The target is the preprotein translocase subunit SecB from Brevibacterium.

Target sequence: MTFEGDDPLDEVRALIDQVQLESVEFHEVSARRFDSGSDGEDGEISIEVQIREGSGGFGVRLIATAEVAIGEAVVSVAGEYSMSEGADPSSRTIKQFVNEVAVMTVLPYLREGMTTITAKVFGKALYIPIIPRGDIAVELDDEDAVRGDAQV

Starting binder: GKEFTVKMSLPYAEITLEQDKDGDIELTIKFKKPIDVTDPEERKEYLRVLMEAGELEPNNAKLRLQ

All structures and outcomes here are computed rather than measured, so any effect on binding is a prediction that may be mistaken.

The first round changes the binder's aspartate 24 to glutamine, leucine 27 to valine and leucine 65 to alanine, and it ranks worse than the starting design. The variant has no reliable placement on the target. Originally, Asp24 lies against the target's Arg32 and Phe34 and hydrogen bonds to the backbone of its Asp35, while Leu27 pairs backbones with the target's Ala31 and reaches Val121. Leu65 has no stable contact, making the other substitutions likelier causes. The starting binder remains the working design.

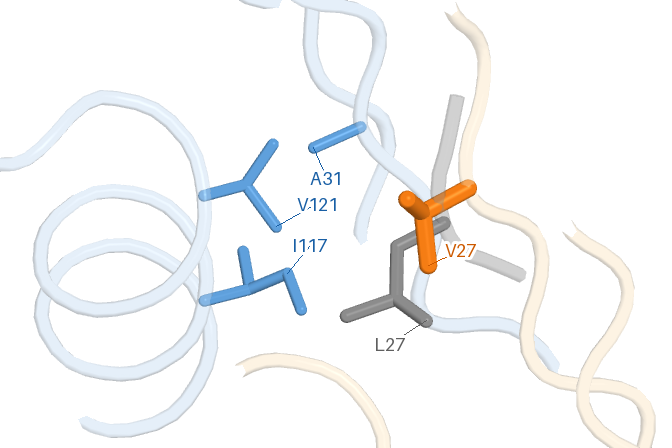
Leucine 27 to valine, with the old side chain gray, the new one orange and the target's Ala31, Ile117 and Val121 blue. Here and below, any dashes link polar atoms that lie close in one sampled model; the text goes by what most predictions agree on, which may be fewer bonds.

Glycine 23 to glutamate, isoleucine 25 to arginine and isoleucine 35 to valine together rank far worse, with no dependable docked structure. In the working design, Gly23 grazes the target's Asp35, and Ile25 and Ile35 form backbone hydrogen bonds with its Arg33 and Phe26, respectively. The new glutamate and arginine would each sit near a like charge, a possible but unproven explanation.

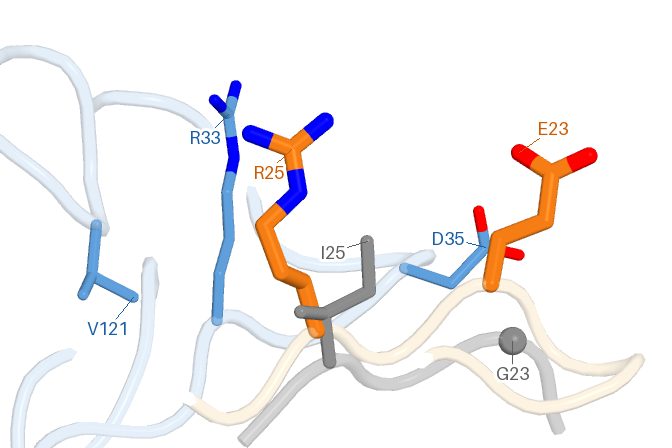
Isoleucine 25 to arginine and glycine 23 to glutamate, near the target's Arg33, Asp35 and Val121.

Changing only aspartate 36 to leucine ranks far worse. Asp36, in the loop after the binder's third strand, touches the target's Ser23 and hydrogen bonds to the backbone of Val24. Leucine is similar in size but lacks a polar side chain, and the complex becomes uncertain, suggesting that this loop relies on a polar anchor.

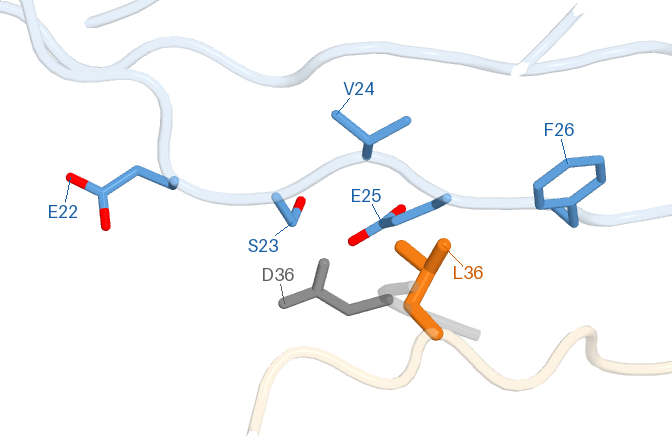
Aspartate 36 to leucine, overlaid on the earlier pose beside the target's Ser23, Val24 and Phe26.

Leucine 27 to histidine ranks worse and leaves the binder's position unresolved. Histidine could still offer a backbone hydrogen bond to the target's Ala31, so the trouble probably lies in presenting a polar ring to the target's hydrophobic Val121, where leucine fits.

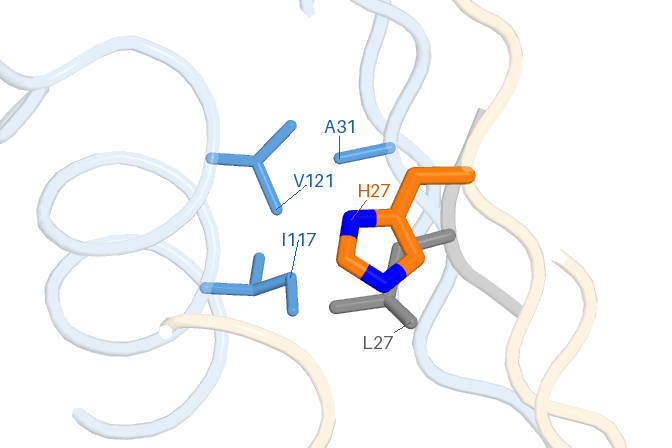
Leucine 27 to histidine, near the target's Ala31, Ile117 and Val121.

With tyrosine 46 to leucine, the design ranks worse. Tyr46 extends from the binder's helix to the target's Phe26, whereas the variant settles into no clear binding mode. Hydrophobicity alone seems insufficient here, perhaps because leucine lacks tyrosine's reach and flat ring.

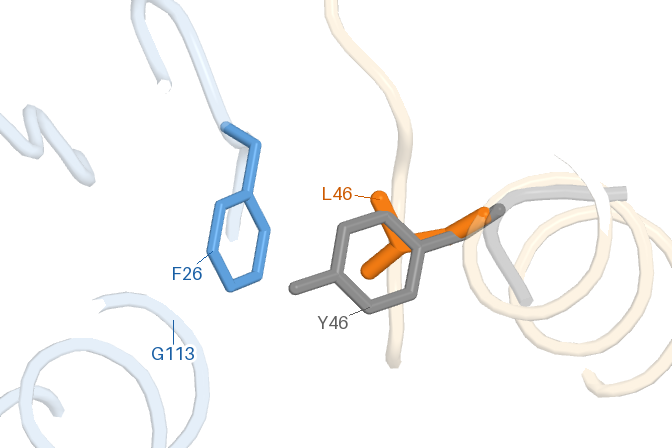
Tyrosine 46 to leucine, beside the target's Phe26 and Gly113.

The next round combines aspartate 24 to glutamate, glutamate 26 to aspartate and leucine 65 to tyrosine, and ranks far worse. The binder's Asp24 and Glu26 both lie against the target's Arg32, Glu26 through a salt bridge, while Leu65 has no regular partner. The charges are preserved, yet no convincing complex forms. Side-chain length around Arg32 may matter, though the substitutions cannot be separated.

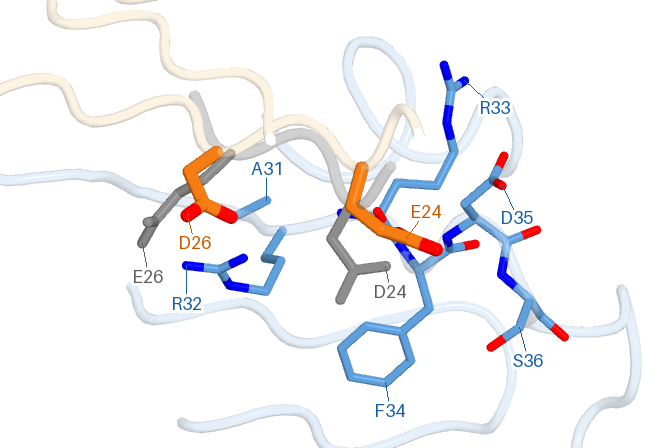
Aspartate 24 to glutamate and glutamate 26 to aspartate, overlaid on the earlier pose near the target's Arg32, Phe34 and Asp35.

Leucine 27 to proline, threonine 38 to serine and tyrosine 46 to phenylalanine rank far worse as a group, and the docking is unreliable. Proline is the main suspect: it has no backbone amide hydrogen and fits poorly in a strand that must pair with the target's Ala31. The milder substitutions trim Thr38, which touches the target's Val24, and Tyr46, which meets its Phe26.

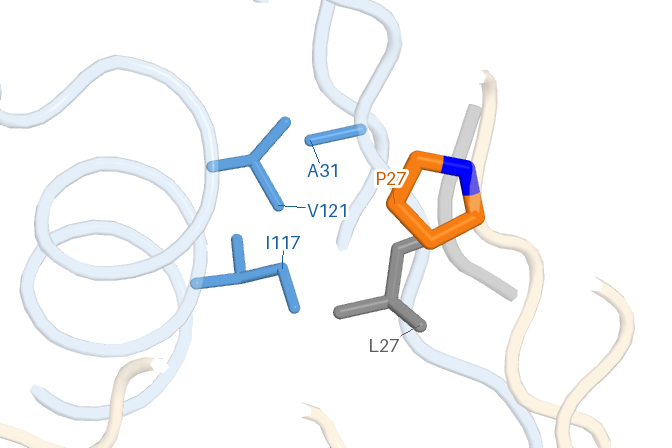
Leucine 27 to proline, overlaid on the earlier pose with the target's Ala31, Ile117 and Val121.

On its own, aspartate 24 to arginine ranks far worse. A short acidic residue beside the target's Arg32 and Phe34 becomes a long basic one, and the binder loses its defined position. Repulsion from Arg32 is plausible, as is a poor fit where aspartate reached the backbone of the target's Asp35.

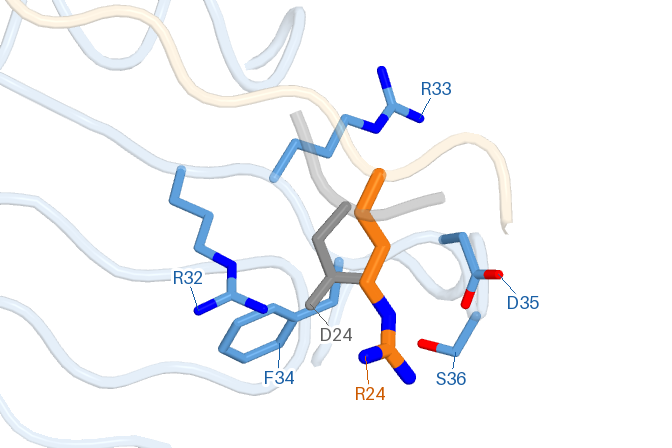
Aspartate 24 to arginine, near the target's Arg32, Phe34 and Asp35.

A round of isoleucine 25 to glutamate, isoleucine 29 to threonine and leucine 50 to tyrosine ranks far worse, yielding no trustworthy arrangement. The isoleucines pair backbones with the target's Arg33 and Val29, while Leu50 rests against its Thr116 and hydrogen bonds through the backbone to Lys120. A more polar strand or a bulkier helix residue could each disturb the fit.

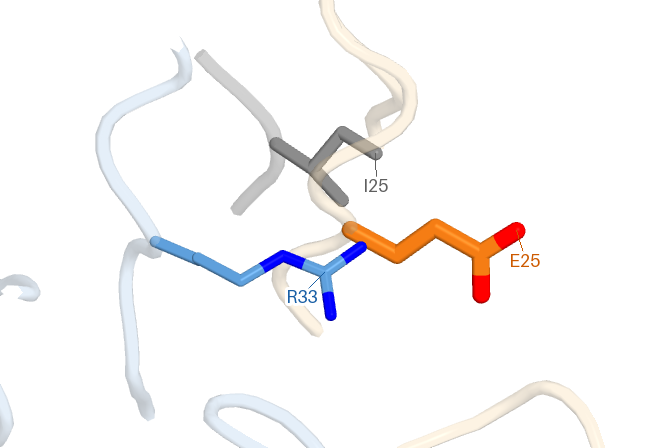
Isoleucine 25 to glutamate, overlaid on the earlier pose beside the target's Arg33.

Threonine 28 to serine ranks better and becomes the working design. Threonine rests against the target's Glu28 and Ser30, whereas serine forms a hydrogen bond with Ser30. The binder's neighboring Ile29 also gains packing against the target's Val29. Dropping the methyl group may free the hydroxyl to turn toward its partner and let the strands fit more snugly.

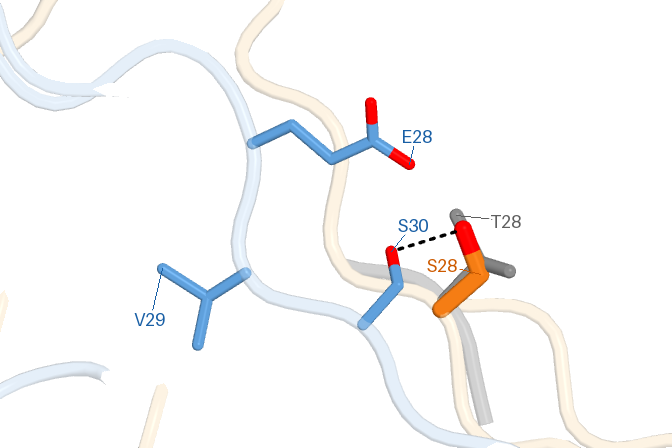
Threonine 28 to serine, across from the target's Glu28, Val29 and Ser30.

Against this new working design, leucine 27 to glycine, phenylalanine 31 to tyrosine and proline 58 to leucine rank far worse, without a credible complex. Glycine removes a side chain that now touches both Ile117 and Val121 of the target, and it probably loosens the strand. Phe31 pairs backbones with the target's His27 and lies against that residue and Phe26, so an added hydroxyl could also interfere. Pro58 has no lasting contact.

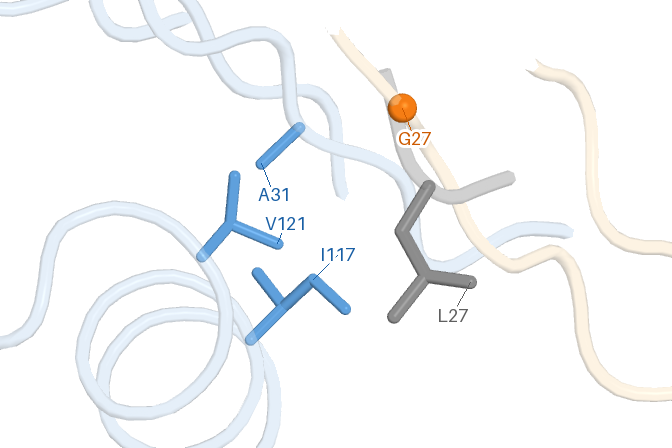
Leucine 27 to glycine, overlaid on the earlier pose near the target's Ala31, Ile117 and Val121.

Tyrosine 12 to lysine, aspartate 24 to asparagine and glycine 54 to tryptophan rank far better, and all are carried into the working design. Gly54 only brushed the target's Lys120, but tryptophan spreads across Thr116, Ile117 and Lys120 on the target's helix, with a backbone hydrogen bond to Lys120. That added surface is the most visible gain, although this round cannot assign credit. Position 12 has no persistent contact before or after.

Asn24 keeps aspartate's contacts with the target's Arg32, Phe34 and Asp35, except for a salt bridge to Arg32 seen in the previous working design. The binder also loses Glu26's salt bridge to Arg32, Pro34's contact with His27 and Ile35's backbone bond to Phe26, so those interactions appear dispensable in this combination.

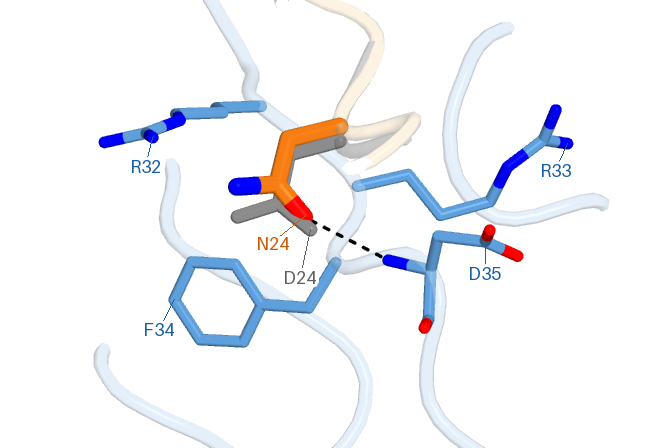
Aspartate 24 to asparagine, beside the target's Arg32, Phe34 and Asp35.

Asparagine 24 to glutamine, glutamate 26 to aspartate and tyrosine 46 to arginine rank far worse, and the binder's placement becomes doubtful. The first two substitutions alter side-chain lengths beside the target's Arg32, and the third puts a charge where an aromatic ring met its Phe26. Each resembles an earlier unfavorable trial, but none is isolated here.

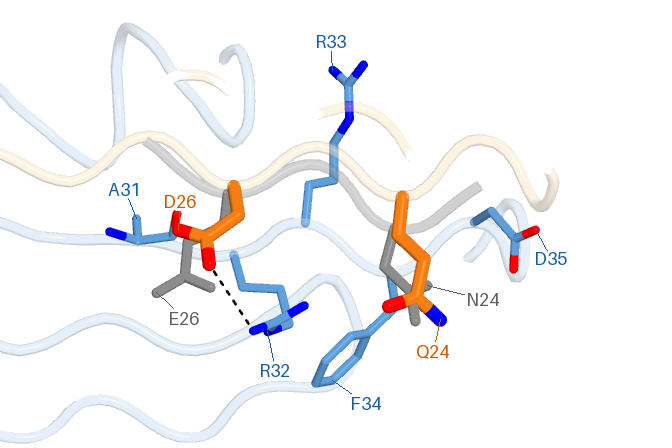
Asparagine 24 to glutamine and glutamate 26 to aspartate, near the target's Arg32, Phe34 and Asp35.

The combination of aspartate 22 to glutamate, serine 28 to methionine and arginine 43 to leucine ranks far worse, with no well-defined complex. Methionine cannot reproduce serine's hydroxyl bond to the target's Ser30, and leucine cannot replace Arg43's salt bridge to its Glu112. Either loss could matter more than lengthening Asp22, which only skims the target's Asp35.

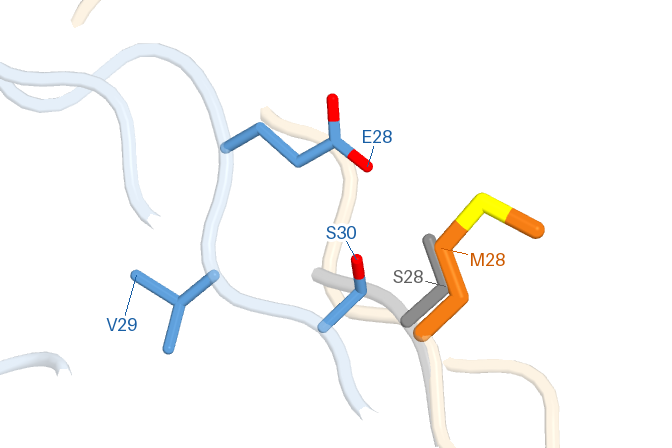
Serine 28 to methionine, facing the target's Glu28, Val29 and Ser30.

Glutamate 57 to lysine ranks far worse. Glu57, in the loop after the binder's helix, lies against the target's Lys120, while the new lysine holds no consistent contact. Repulsion between the lysines is a reasonable inference, though the lost contact alone hardly explains so large a drop.

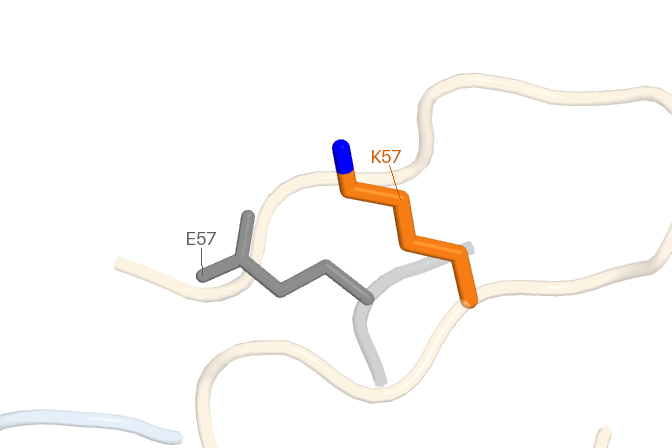
Glutamate 57 to lysine, with the old binder overlaid on the new pose and no target residue close enough to draw.

Returning tryptophan 54 to glycine ranks far worse. Without the ring covering the target's Thr116, Ile117 and Lys120, the binder has no secure placement, even though Lys12 and Asn24 remain. This isolates tryptophan as a major contributor to the working design's predicted binding.

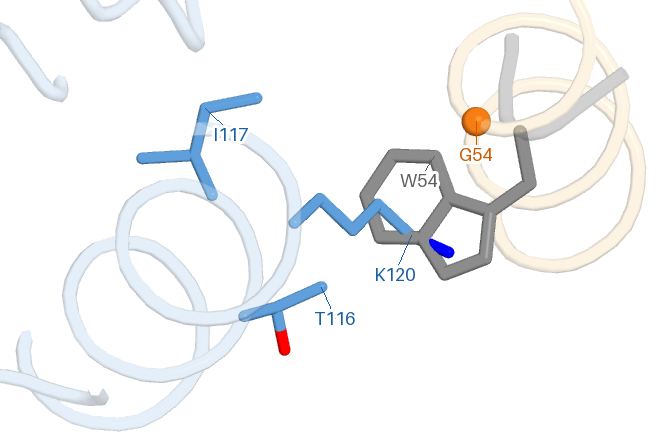
Tryptophan 54 to glycine, against the target's Thr116, Ile117 and Lys120.

Leucine 27 to proline, proline 34 to serine and aspartate 36 to lysine rank far worse, again leaving the complex uncertain. Proline threatens the pairing with the target's Ala31 and the packing against Ile117 and Val121. The loop substitutions replace Pro34, which touches the target's Glu25, and Asp36, which bonds to its Val24 backbone. Any of them could contribute, and the working design stands.

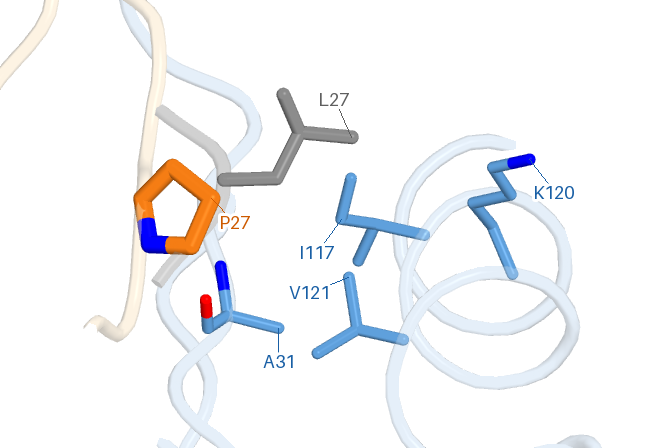
Leucine 27 to proline, overlaid on the earlier pose near the target's Ala31, Ile117, Lys120 and Val121.

The best design carries tyrosine 12 to lysine, aspartate 24 to asparagine, threonine 28 to serine and glycine 54 to tryptophan. It ranks far better than the start, and its interface is predicted with confidence.

Final binder: GKEFTVKMSLPKAEITLEQDKDGNIELSIKFKKPIDVTDPEERKEYLRVLMEAWELEPNNAKLRLQ

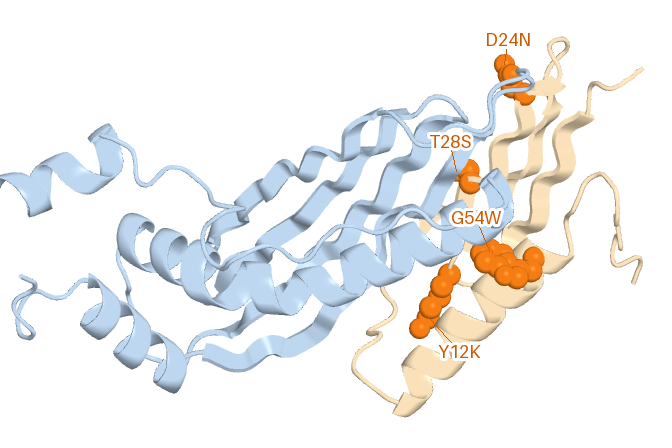
The final complex, with the target pale blue, the binder pale orange and side chains that differ from the start as orange spheres.

The predictions favor a binder that pairs a strand with the target's own and covers the adjacent helix. Binder residues 25, 27, 29 and 31 supply backbone bonds to the target's Arg33, Ala31, Val29 and His27. Along this strand, the favored side chains are leucine at 27 for the target's Ile117 and Val121, a small hydroxyl at 28 for Ser30, and a short polar group, asparagine or aspartate, at 24 beside Arg32. In the following loop, Asp36 and Val37 hold the target's Val24 backbone, with Val37 also touching Phe26 and Tyr109.

On the binder's helix, the models favor tryptophan at 54 over the target's Thr116, Ile117 and Lys120, and tyrosine at 46 against Phe26, with glutamate at 57 nearby for Lys120. The binder's Asp20 and Arg43 form salt bridges to the target's Arg32 and Glu112, though neither was tested alone.

The predictions argue against positive charge at binder positions 24 and 57, histidine at 27, leucine at 36 or 46, and stripping the side chain from 54. Proline or glycine in the pairing strand and glutamine or glutamate at 24 also look unfavorable, but that evidence comes only from combined substitutions.